# Designing a minibinder against SsuB

The target is the aliphatic sulfonates import ATP-binding protein SsuB.

Target sequence: MKLTMSRVGHAFLGRTVFENFDLSIDGGEIVGLLGPSGCGKTTLLQIAAGIVEPAKGRVVRTYRRHAVVFQEPRLLPWLTLLDNIAYGLAADGVRLSERRKRAGECSLGVGLRETDFGKYPSELSGGMRQRAGVARALAVSPDMMFLDEPFSAVDVGLRRLLQDQIMAAARQQGFGALFVTHDLAEALRICDRLLVLSARDGSVLTHKTIEGRPGERTDLEIFNCLTQWAQDRDFAELFSAEERST

Starting binder sequence: PSEADIAELVFQFLKSVPDRATFLARKTLKILGGYFGPATLRELIRRLRAEGKFQIAEEFQKYLDSL

Here is the predicted structure of the unmutated complex.
């Protein structure tokens, strides 16, 4: 186990966001968290990552190094693209030239170009910033990743590249991941398991195990998964009611 | 599986769901839409309309128009 959450509950300004949440994530496992906007997905991810303390329950973390990819990438505006991606390596005592070399390799792996390395965050598109956030997370070689809608601003072709990089890294390095998304097709491609959250109170409506392994499923296999789950009343009604984000 | 085989699977699935379930049409196109040429998409639209799936067919028409 890399992460275990037991009976986790949280409130914000006296208002219950969710309660009695349970989750376990193993190494090499990508767990998806699906639900409509405002159901507490981001708060849950932040509690899992240790950014927010839960109001109730317990979180046990046995991973040594984690990385967080936010929906709005939190790049340091005074650093270039390359130096943002290299940022976490400084804490490990890695020399500047080596940090930049590793960061360059990670940047190219997510479809960024050498001509972009000297740009500052204000000079990057939203999709470029999201790719930079993923590259920065991968650069520190984590054994647990927390991803909050990391592809929402990335175009379709590059989105697949990023998904492949994350799936390959998870398989090769054995890291666990918690992946927050509203995109079912994306989740069916990248995740081992899905937790579907209620629009009403953030409770778990259903837990689905996706057949096959991430990155090894054909598009037809993913479609077959969709057809089977479309017959589940809770699943179909949830997504038909909450197609749009706020 | 051939383009025609995939198109038949898509048609049988979308025939089986309520017409108002347009999100299933959109998710289907997101997963499989790239396998279809314009002629196949036009035939799917025709067949879906013949089954009374007008909202679902409209999603396929929007996709076709975006190509």
């Amino acid at each position: 186990m890399k992460l275990t959450m037991s009976r986790v509950g949280h409130a914000f300004l006296g208002r219950t966001v969710f309660e009695n949440f349970d989750l376990s994530i193993d190494g090499g496992e990508i767990v998806g968290l699906l639900g409509p906007s405002g159901c507490g997905k981001t708060t849950l991810l932040q509690i899992a990552a240790g950014i927010v303390e839960p109001a109730k329950g317990r979180v046990v973390r046995t991973y040594r190094r984690h990385a967080v990819v936010f929906q709005e990438p939190r790049l340091l505006p005074w650093l270039t693209l390359l130096d943002n991606i290299a940022y976490g390596l400084a804490a490990d005592g890695v020399r500047l030239s080596e940090r930049r070399k590793r960061a360059g390799e990670c940047s190219l792996g997510v479809g960024l170009r050498e001509t972009d390395f000297g740009k500052y965050p204000s000079e990057l598109s939203g999709g470029m910033r999201q790719r930079a956030g993923v590259a920065r997370a991968l650069a520190v070689s984590p054994d647990m990743m927390f991803l909050d809608e990391p592809f929402s601003a990335v175009d379709v072709g590059l989105r697949r590249l990023l998904q492949d990089q994350i799936m390959a890294a998870a398989r090769q390095q054995g890291f666990g991941a918690l992946f927050v998304t509203h995109d079912l097709a994306e989740a069916l491609r990248i995740c081992d398991r899905l937790l579907v959250l209620s629009a009403r109170d953030g409770s778990v409506l259903t837990h689905k195990t996706i057949e096959g392994r991430p990155g090894e499923r054909t598009d037809l296999e993913i479609f077959n998964c969709l057809t089977q789950w479309a017959q589940d009343r809770d699943f179909a009604e949830l997504f038909s009611a909450e197609e749009r984000s706020t | 599986p051939s383009e025609a085989d995939i198109a038949e699977l898509v048609f049988q699935f979308l025939k089986s769901v309520p017409d108002r379930a347009t999100f299933l049409a959109r998710k289907t196109l997101k997963i499989l839409g790239g396998y279809f040429g314009p002629a196949t998409l036009r035939e799917l639209i025709r067949r879906l309309r013949a089954e009374g799936k007008f909202q679902i067919a409209e999603e396929f028409q929007k996709y076709l128009d975006s190509l």

All structures and binding outcomes here are computed predictions, and none has been measured in an experiment.

## Helix 2 and the target surface around Leu184

Does binding survive changing the binder's phenylalanine 23 to tyrosine and lysine 30 to histidine? Yes, and it is predicted to improve. Phe23 lies against the target's Ala236, Phe239 and Ser240. Tyr23 stays against Phe239, meets Glu242 and hydrogen-bonds to the backbone of Leu184, probably using the hydroxyl that phenylalanine lacks. His30 gives up the lysine's salt bridge to target Asp183, but also eases the close approach of a positive charge to Arg159. Either substitution could supply the gain, and both carry forward.

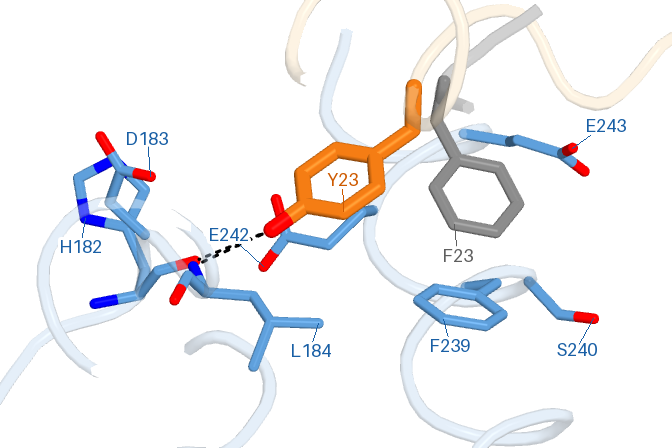
Phenylalanine 23 to tyrosine near target Leu184, Phe239 and Glu242, with the old side chain in gray, the new one in orange and target residues in blue. Throughout, dashed lines are the polar contacts of just the one model drawn; the discussion ignores those that don't recur across predictions.

Would you keep or drop a variant that changes valine 10 to leucine, tyrosine 23 to leucine and threonine 28 to valine? Drop it; predicted binding suffers badly. In the best design so far, binder Val10 on helix 1 and Thr28 on helix 2 both rest against target Phe223. The variant cannot be placed reliably on the target, so there are no new contacts to compare. Leucine cannot make the side-chain hydrogen bond of Tyr23, which is one possible cause.

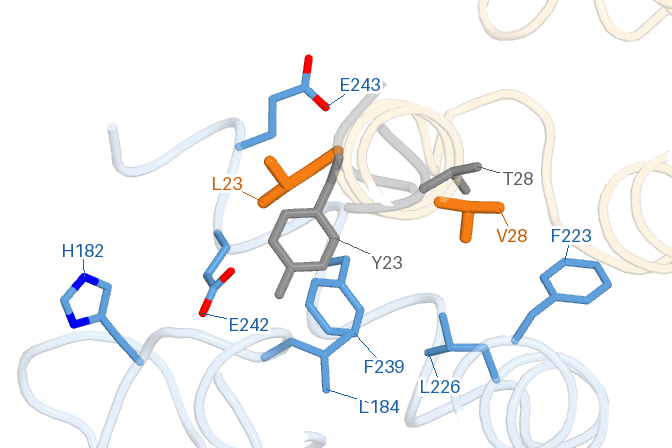
Tyrosine 23 to leucine and threonine 28 to valine, with target Leu184, Phe223 and Phe239.

Does changing tyrosine 23 to aspartate and tyrosine 35 to histidine leave binding intact? No, it greatly impairs predicted binding. Binder His35 preserves the tyrosine's contact and hydrogen bond with target Asp219. Asp23, however, loses the Leu184 hydrogen bond and the Phe239 contact, and brings a negative charge close to target Glu242. Binder Lys27 also trades its salt bridge to Asp183 for contact with Phe239. Position 23 is the likelier source of trouble, so the tyrosines stay.

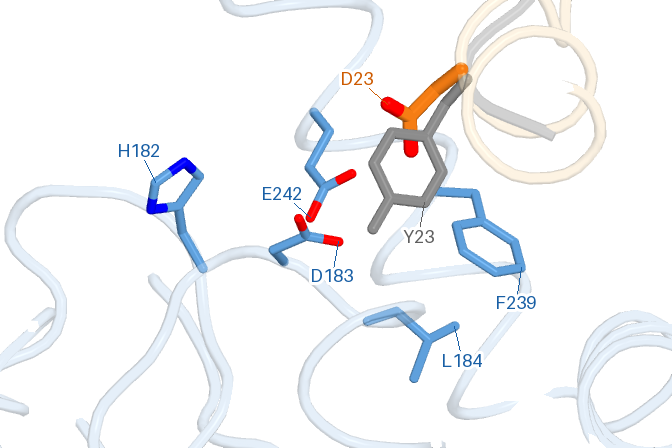
Tyrosine 23 to aspartate, with target Leu184, Phe239 and Glu242.

## Helix 1 and the middle of helix 2

Does binding survive changing leucine 9 to phenylalanine and tyrosine 23 to phenylalanine? No, it is predicted to weaken sharply. Binder Leu9, on helix 1, only grazes target Leu220 and Phe223, and the variant yields no dependable model of the complex. Phe23 lacks the hydroxyl, but the starting design docks with that residue, so the bulky ring at position 9 is also a suspect. Neither substitution is kept.

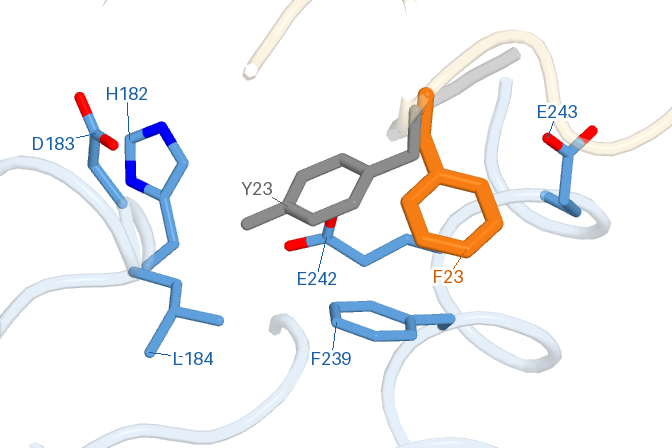
Tyrosine 23 to phenylalanine, with target His182, Leu184 and Phe239.

Would you keep or drop the variant with leucine 9 to tyrosine and isoleucine 31 to methionine? Drop it; predicted binding falls steeply. Binder Ile31 nestles among target Ala185, Asp219, Ile222 and Phe223, where a longer, more flexible methionine may fit less well. This variant also puts an aromatic ring at position 9. Its placement on the target is too uncertain for contacts to tell these explanations apart.

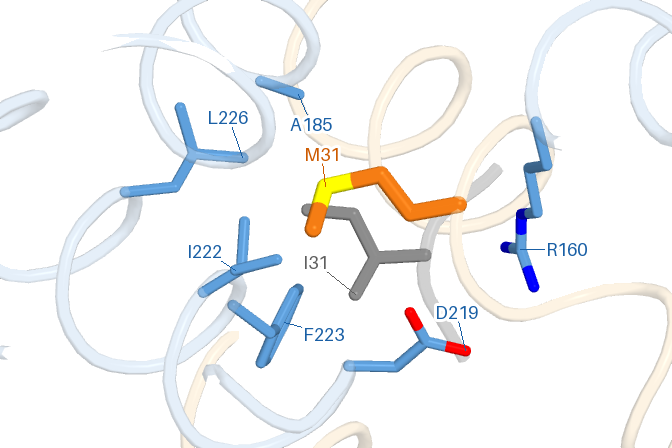
Isoleucine 31 to methionine, with target Ala185, Asp219, Ile222 and Phe223.

Does changing leucine 9 to arginine and lysine 27 to glutamine leave binding intact? Yes, and it improves predicted binding. Where Leu9 makes only glancing contact, Arg9 hydrogen-bonds to target Asn224. Gln27 replaces the lysine's salt bridge to Asp183 with a hydrogen bond, also bonds to the backbone of Leu184 and Ala185, and touches Leu226. An amide can both donate and accept hydrogen bonds, which may suit this stretch of backbone. Nearby, binder Tyr23 settles against Leu184 and Leu24 against Leu226. The substitutions share the credit and enter the best design so far.

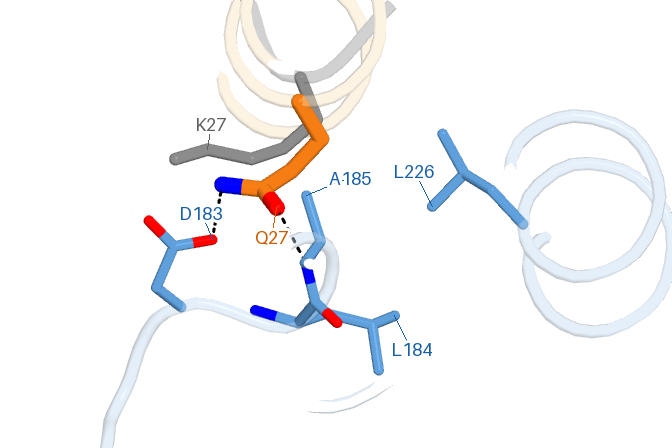
Lysine 27 to glutamine, with target Asp183, Leu184, Ala185 and Leu226.

## The polar contacts from His182 to Ala185

Does binding survive changing tyrosine 23 to isoleucine and histidine 30 to asparagine? No, predicted binding weakens. By now binder Tyr23 hydrogen-bonds to the backbone of target His182 and Leu184, while His30 bonds to Asp183 and leans on Ala185. Ile23 retains only the Phe239 contact, and Asn30 merely brushes Arg160 and Asp183. Binder Gln27 also loses its bond to Leu184, suggesting that these neighboring contacts support one another. The variant is set aside.

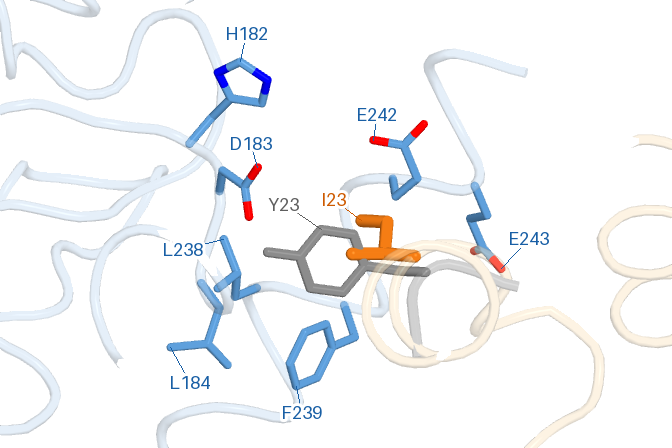
Tyrosine 23 to isoleucine, with target His182, Leu184, Phe239 and Glu242.

Would you keep or drop the variant with glutamine 27 to lysine and leucine 32 to asparagine? Drop it; predicted binding is far weaker. Binder Lys27 regains its salt bridge to target Asp183 but lacks the glutamine's backbone hydrogen bonds. Asn32 stays against Phe223 and loses the leucine's contact with Asp219. A polar amide is probably a poorer partner than leucine for the Phe223 ring. Either substitution may be responsible, and the salt bridge does not compensate.

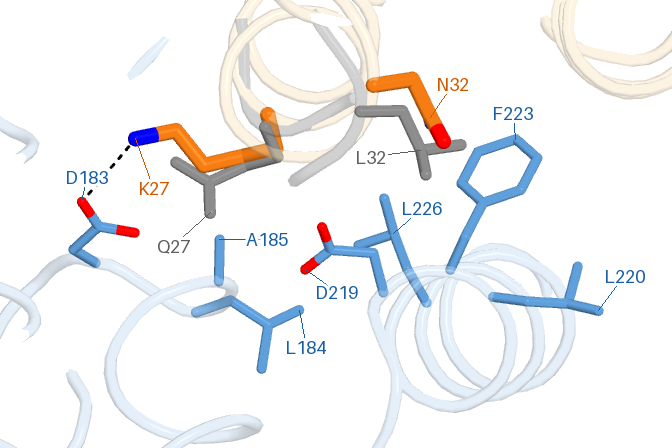
Glutamine 27 to lysine and leucine 32 to asparagine, with target Asp183, Ala185, Asp219 and Phe223.

Does changing tyrosine 23 to leucine, threonine 28 to valine and histidine 30 to lysine leave binding intact? No, it impairs predicted binding. Binder Leu23 still touches target Phe239 and Glu242, and its backbone bonds to Glu243, but the links to His182 and Leu184 disappear. Val28 meets Phe223 just as threonine does. Lys30 forms a salt bridge with Asp183, close to the positive Arg159. Binder Gln27 and Ile31 both lose contact with Leu226. Losing the tyrosine is a plausible cause, though this step does not isolate it, and nothing carries forward.

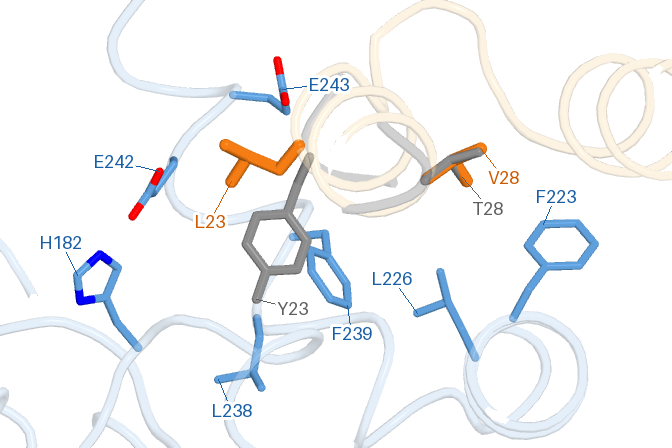
Tyrosine 23 to leucine and threonine 28 to valine, with target His182, Phe223, Phe239 and Glu242.

## The target helix bearing Phe223

Does binding survive changing phenylalanine 13 to leucine and tyrosine 35 to glutamate? No, it is predicted to weaken. Binder Phe13, on helix 1, spans target Phe223, Thr227 and Ala230, and the smaller leucine no longer reaches Ala230. Glu35 replaces a hydrogen bond to target Asp219 with a like charge beside it. Binder Leu24 also slips away from Ala230 and Phe239, although a few contacts form elsewhere. Reduced coverage and repulsion could both contribute, and the best design so far stands.

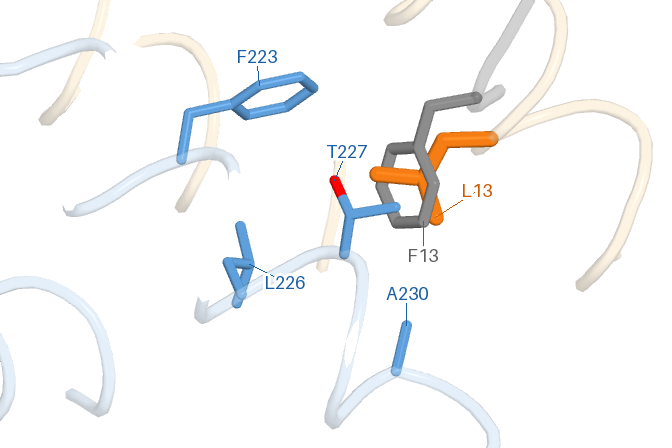
Phenylalanine 13 to leucine, with target Phe223, Thr227 and Ala230.

Would you keep or drop the variant with threonine 28 to phenylalanine and histidine 30 to tryptophan? Drop it; predicted binding declines sharply. Binder Phe28 extends beyond target Phe223 to Leu226 and Thr227. Trp30 lies against Arg159 and makes a backbone hydrogen bond with Arg160, abandoning Asp183 and Ala185. Meanwhile binder Phe13 loses Phe223 and Tyr23 loses its close packing with Leu184. The large rings seem to win their contacts by displacing established ones.

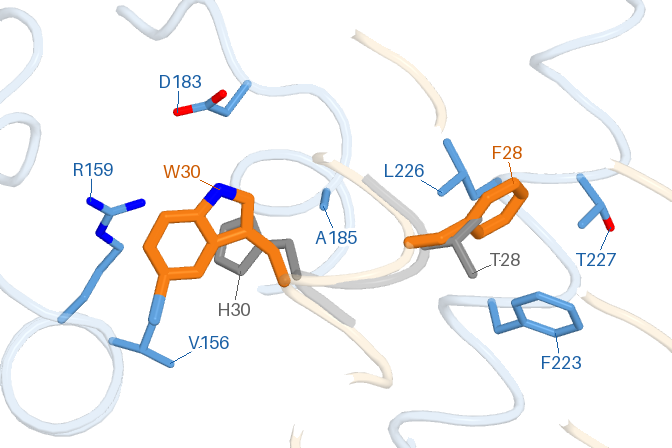
Threonine 28 to phenylalanine and histidine 30 to tryptophan, with target Arg159, Asp183, Phe223 and Leu226.

Does changing isoleucine 6 to valine and valine 10 to leucine leave binding intact? Yes, predicted binding is essentially untouched. On binder helix 1, Val6 sits against target Leu220, which isoleucine only skims, and Leu10 keeps the valine's contact with Phe223. Binder Tyr35 loses its hydrogen bond to Asp219. This face appears to tolerate modest aliphatic swaps, so Leu10 alone is unlikely to explain the earlier loss in which it took part. With no clear gain, the best design so far is unchanged.

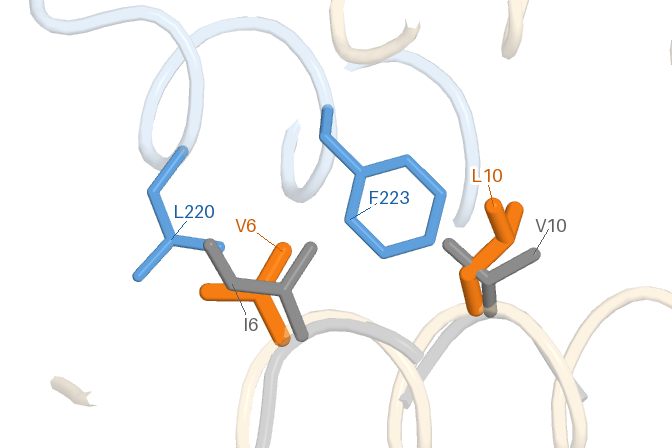
Isoleucine 6 to valine and valine 10 to leucine, with target Leu220 and Phe223.

## The surroundings of Asp183 and Ala185

Does binding survive changing aspartate 5 to glutamate, valine 17 to leucine and histidine 30 to lysine? Yes, and it is predicted to improve. Binder Lys30 turns the histidine's hydrogen bond with target Asp183 into a salt bridge and keeps contact with Ala185, despite lying near Arg159. Position 5 in helix 1 and position 17 in a loop make no lasting target contact before or after, though they might influence the binder's fold. The salt bridge may help, but an earlier step improved while removing it, so the contacts do not fully explain the gain. All three substitutions carry forward.

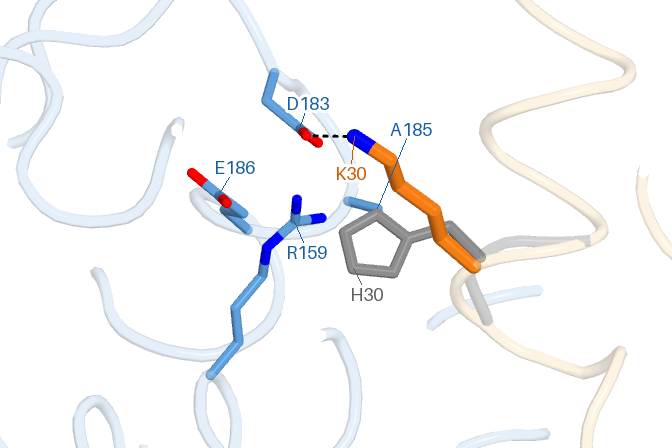
Histidine 30 to lysine, with target Arg159, Asp183 and Ala185.

Would you keep or drop the variant with leucine 24 to isoleucine and isoleucine 31 to glutamate? Drop it; predicted binding suffers heavily. Binder Ile24 holds on to target Ala230 and Phe239 but loses Leu226. Glu31 gains a salt bridge to Arg189, yet gives up the isoleucine's contacts with Phe223 and Leu226 and places its charge near Asp219. A carboxylate in this largely nonpolar site probably costs more than the salt bridge returns, though Ile24 may add to the loss.

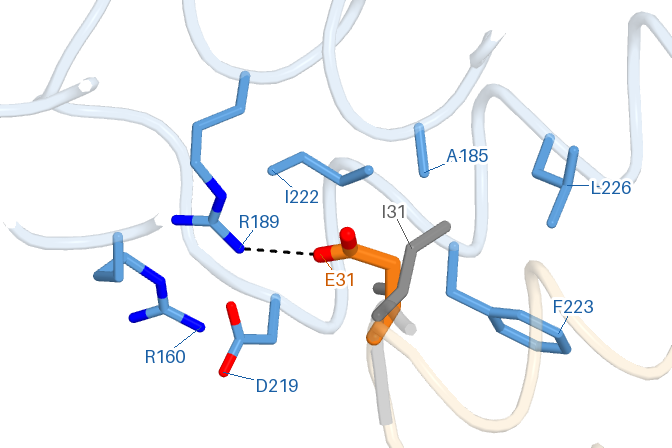
Isoleucine 31 to glutamate, with target Arg189, Asp219, Phe223 and Leu226.

Does changing tyrosine 23 to tryptophan and lysine 30 to arginine leave binding intact? No, it impairs predicted binding. Binder Trp23 covers the same target residues as tyrosine, namely Leu184, Leu238, Phe239 and Glu242, but does not hydrogen-bond to the His182 and Leu184 backbone. Arg30 keeps the Asp183 salt bridge and avoids Arg159 while losing Ala185. Binder Arg26 also loses its bond to the Glu242 backbone. The result suggests that ring contact cannot replace the tyrosine's hydroxyl, although Arg30 may contribute. Neither substitution is kept.

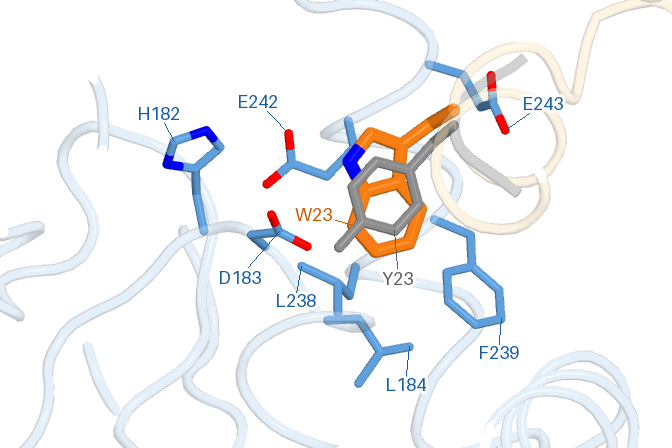
Tyrosine 23 to tryptophan, with target His182, Leu184, Leu238, Phe239 and Glu242.

## What this target wants from a binder

The best design overall comes from the step that introduces Glu5, Leu17 and Lys30, and it also carries Arg9, Tyr23 and Gln27. Its interface is modelled with confidence, and it is predicted to bind far better than the starting design.

Final binder sequence: PSEAEIAERVFQFLKSLPDRATYLARQTLKILGGYFGPATLRELIRRLRAEGKFQIAEEFQKYLDSL

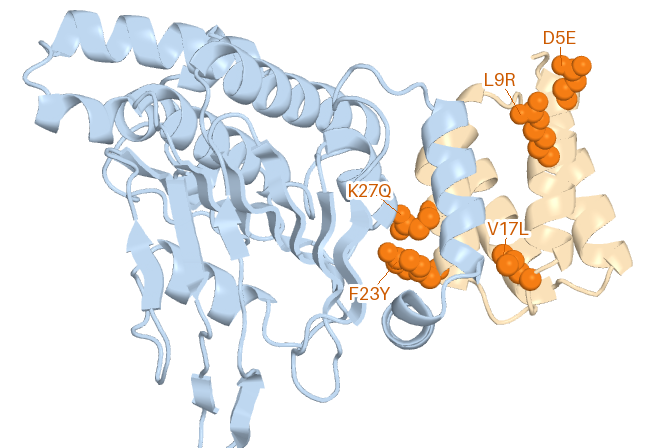
The final complex, with the target in pale blue, the binder in pale orange and side chains that differ from the start as orange spheres.

The predictions favor a mostly nonpolar face against target Phe223, Leu226 and Ala230. The binder supplies an aromatic Phe13, aliphatic side chains at positions 10, 24, 31 and 32, and a small Thr28. Tyr35 rests against target Asp219 at the end of this face.

They also favor polar groups that reach the target's backbone. Binder Tyr23 bonds to His182 and Leu184 while its ring lies against Leu238 and Phe239, and every variant that replaces it is predicted to bind less well. Gln27 bonds to the backbone of Ala185, and Arg26 to that of Glu242. At position 30, lysine or histidine can engage target Asp183. Arginine at position 9 accompanies a gain, though its bond to Asn224 is not an established part of the final interface.

The predictions disfavor acidic side chains at binder positions 23, 31 and 35, near target Glu242 and Asp219. They also disfavor variants with large rings at positions 9, 28 and 30, or with asparagine in place of Leu32. Every step combines substitutions, so these preferences are inferences rather than the effects of single residues.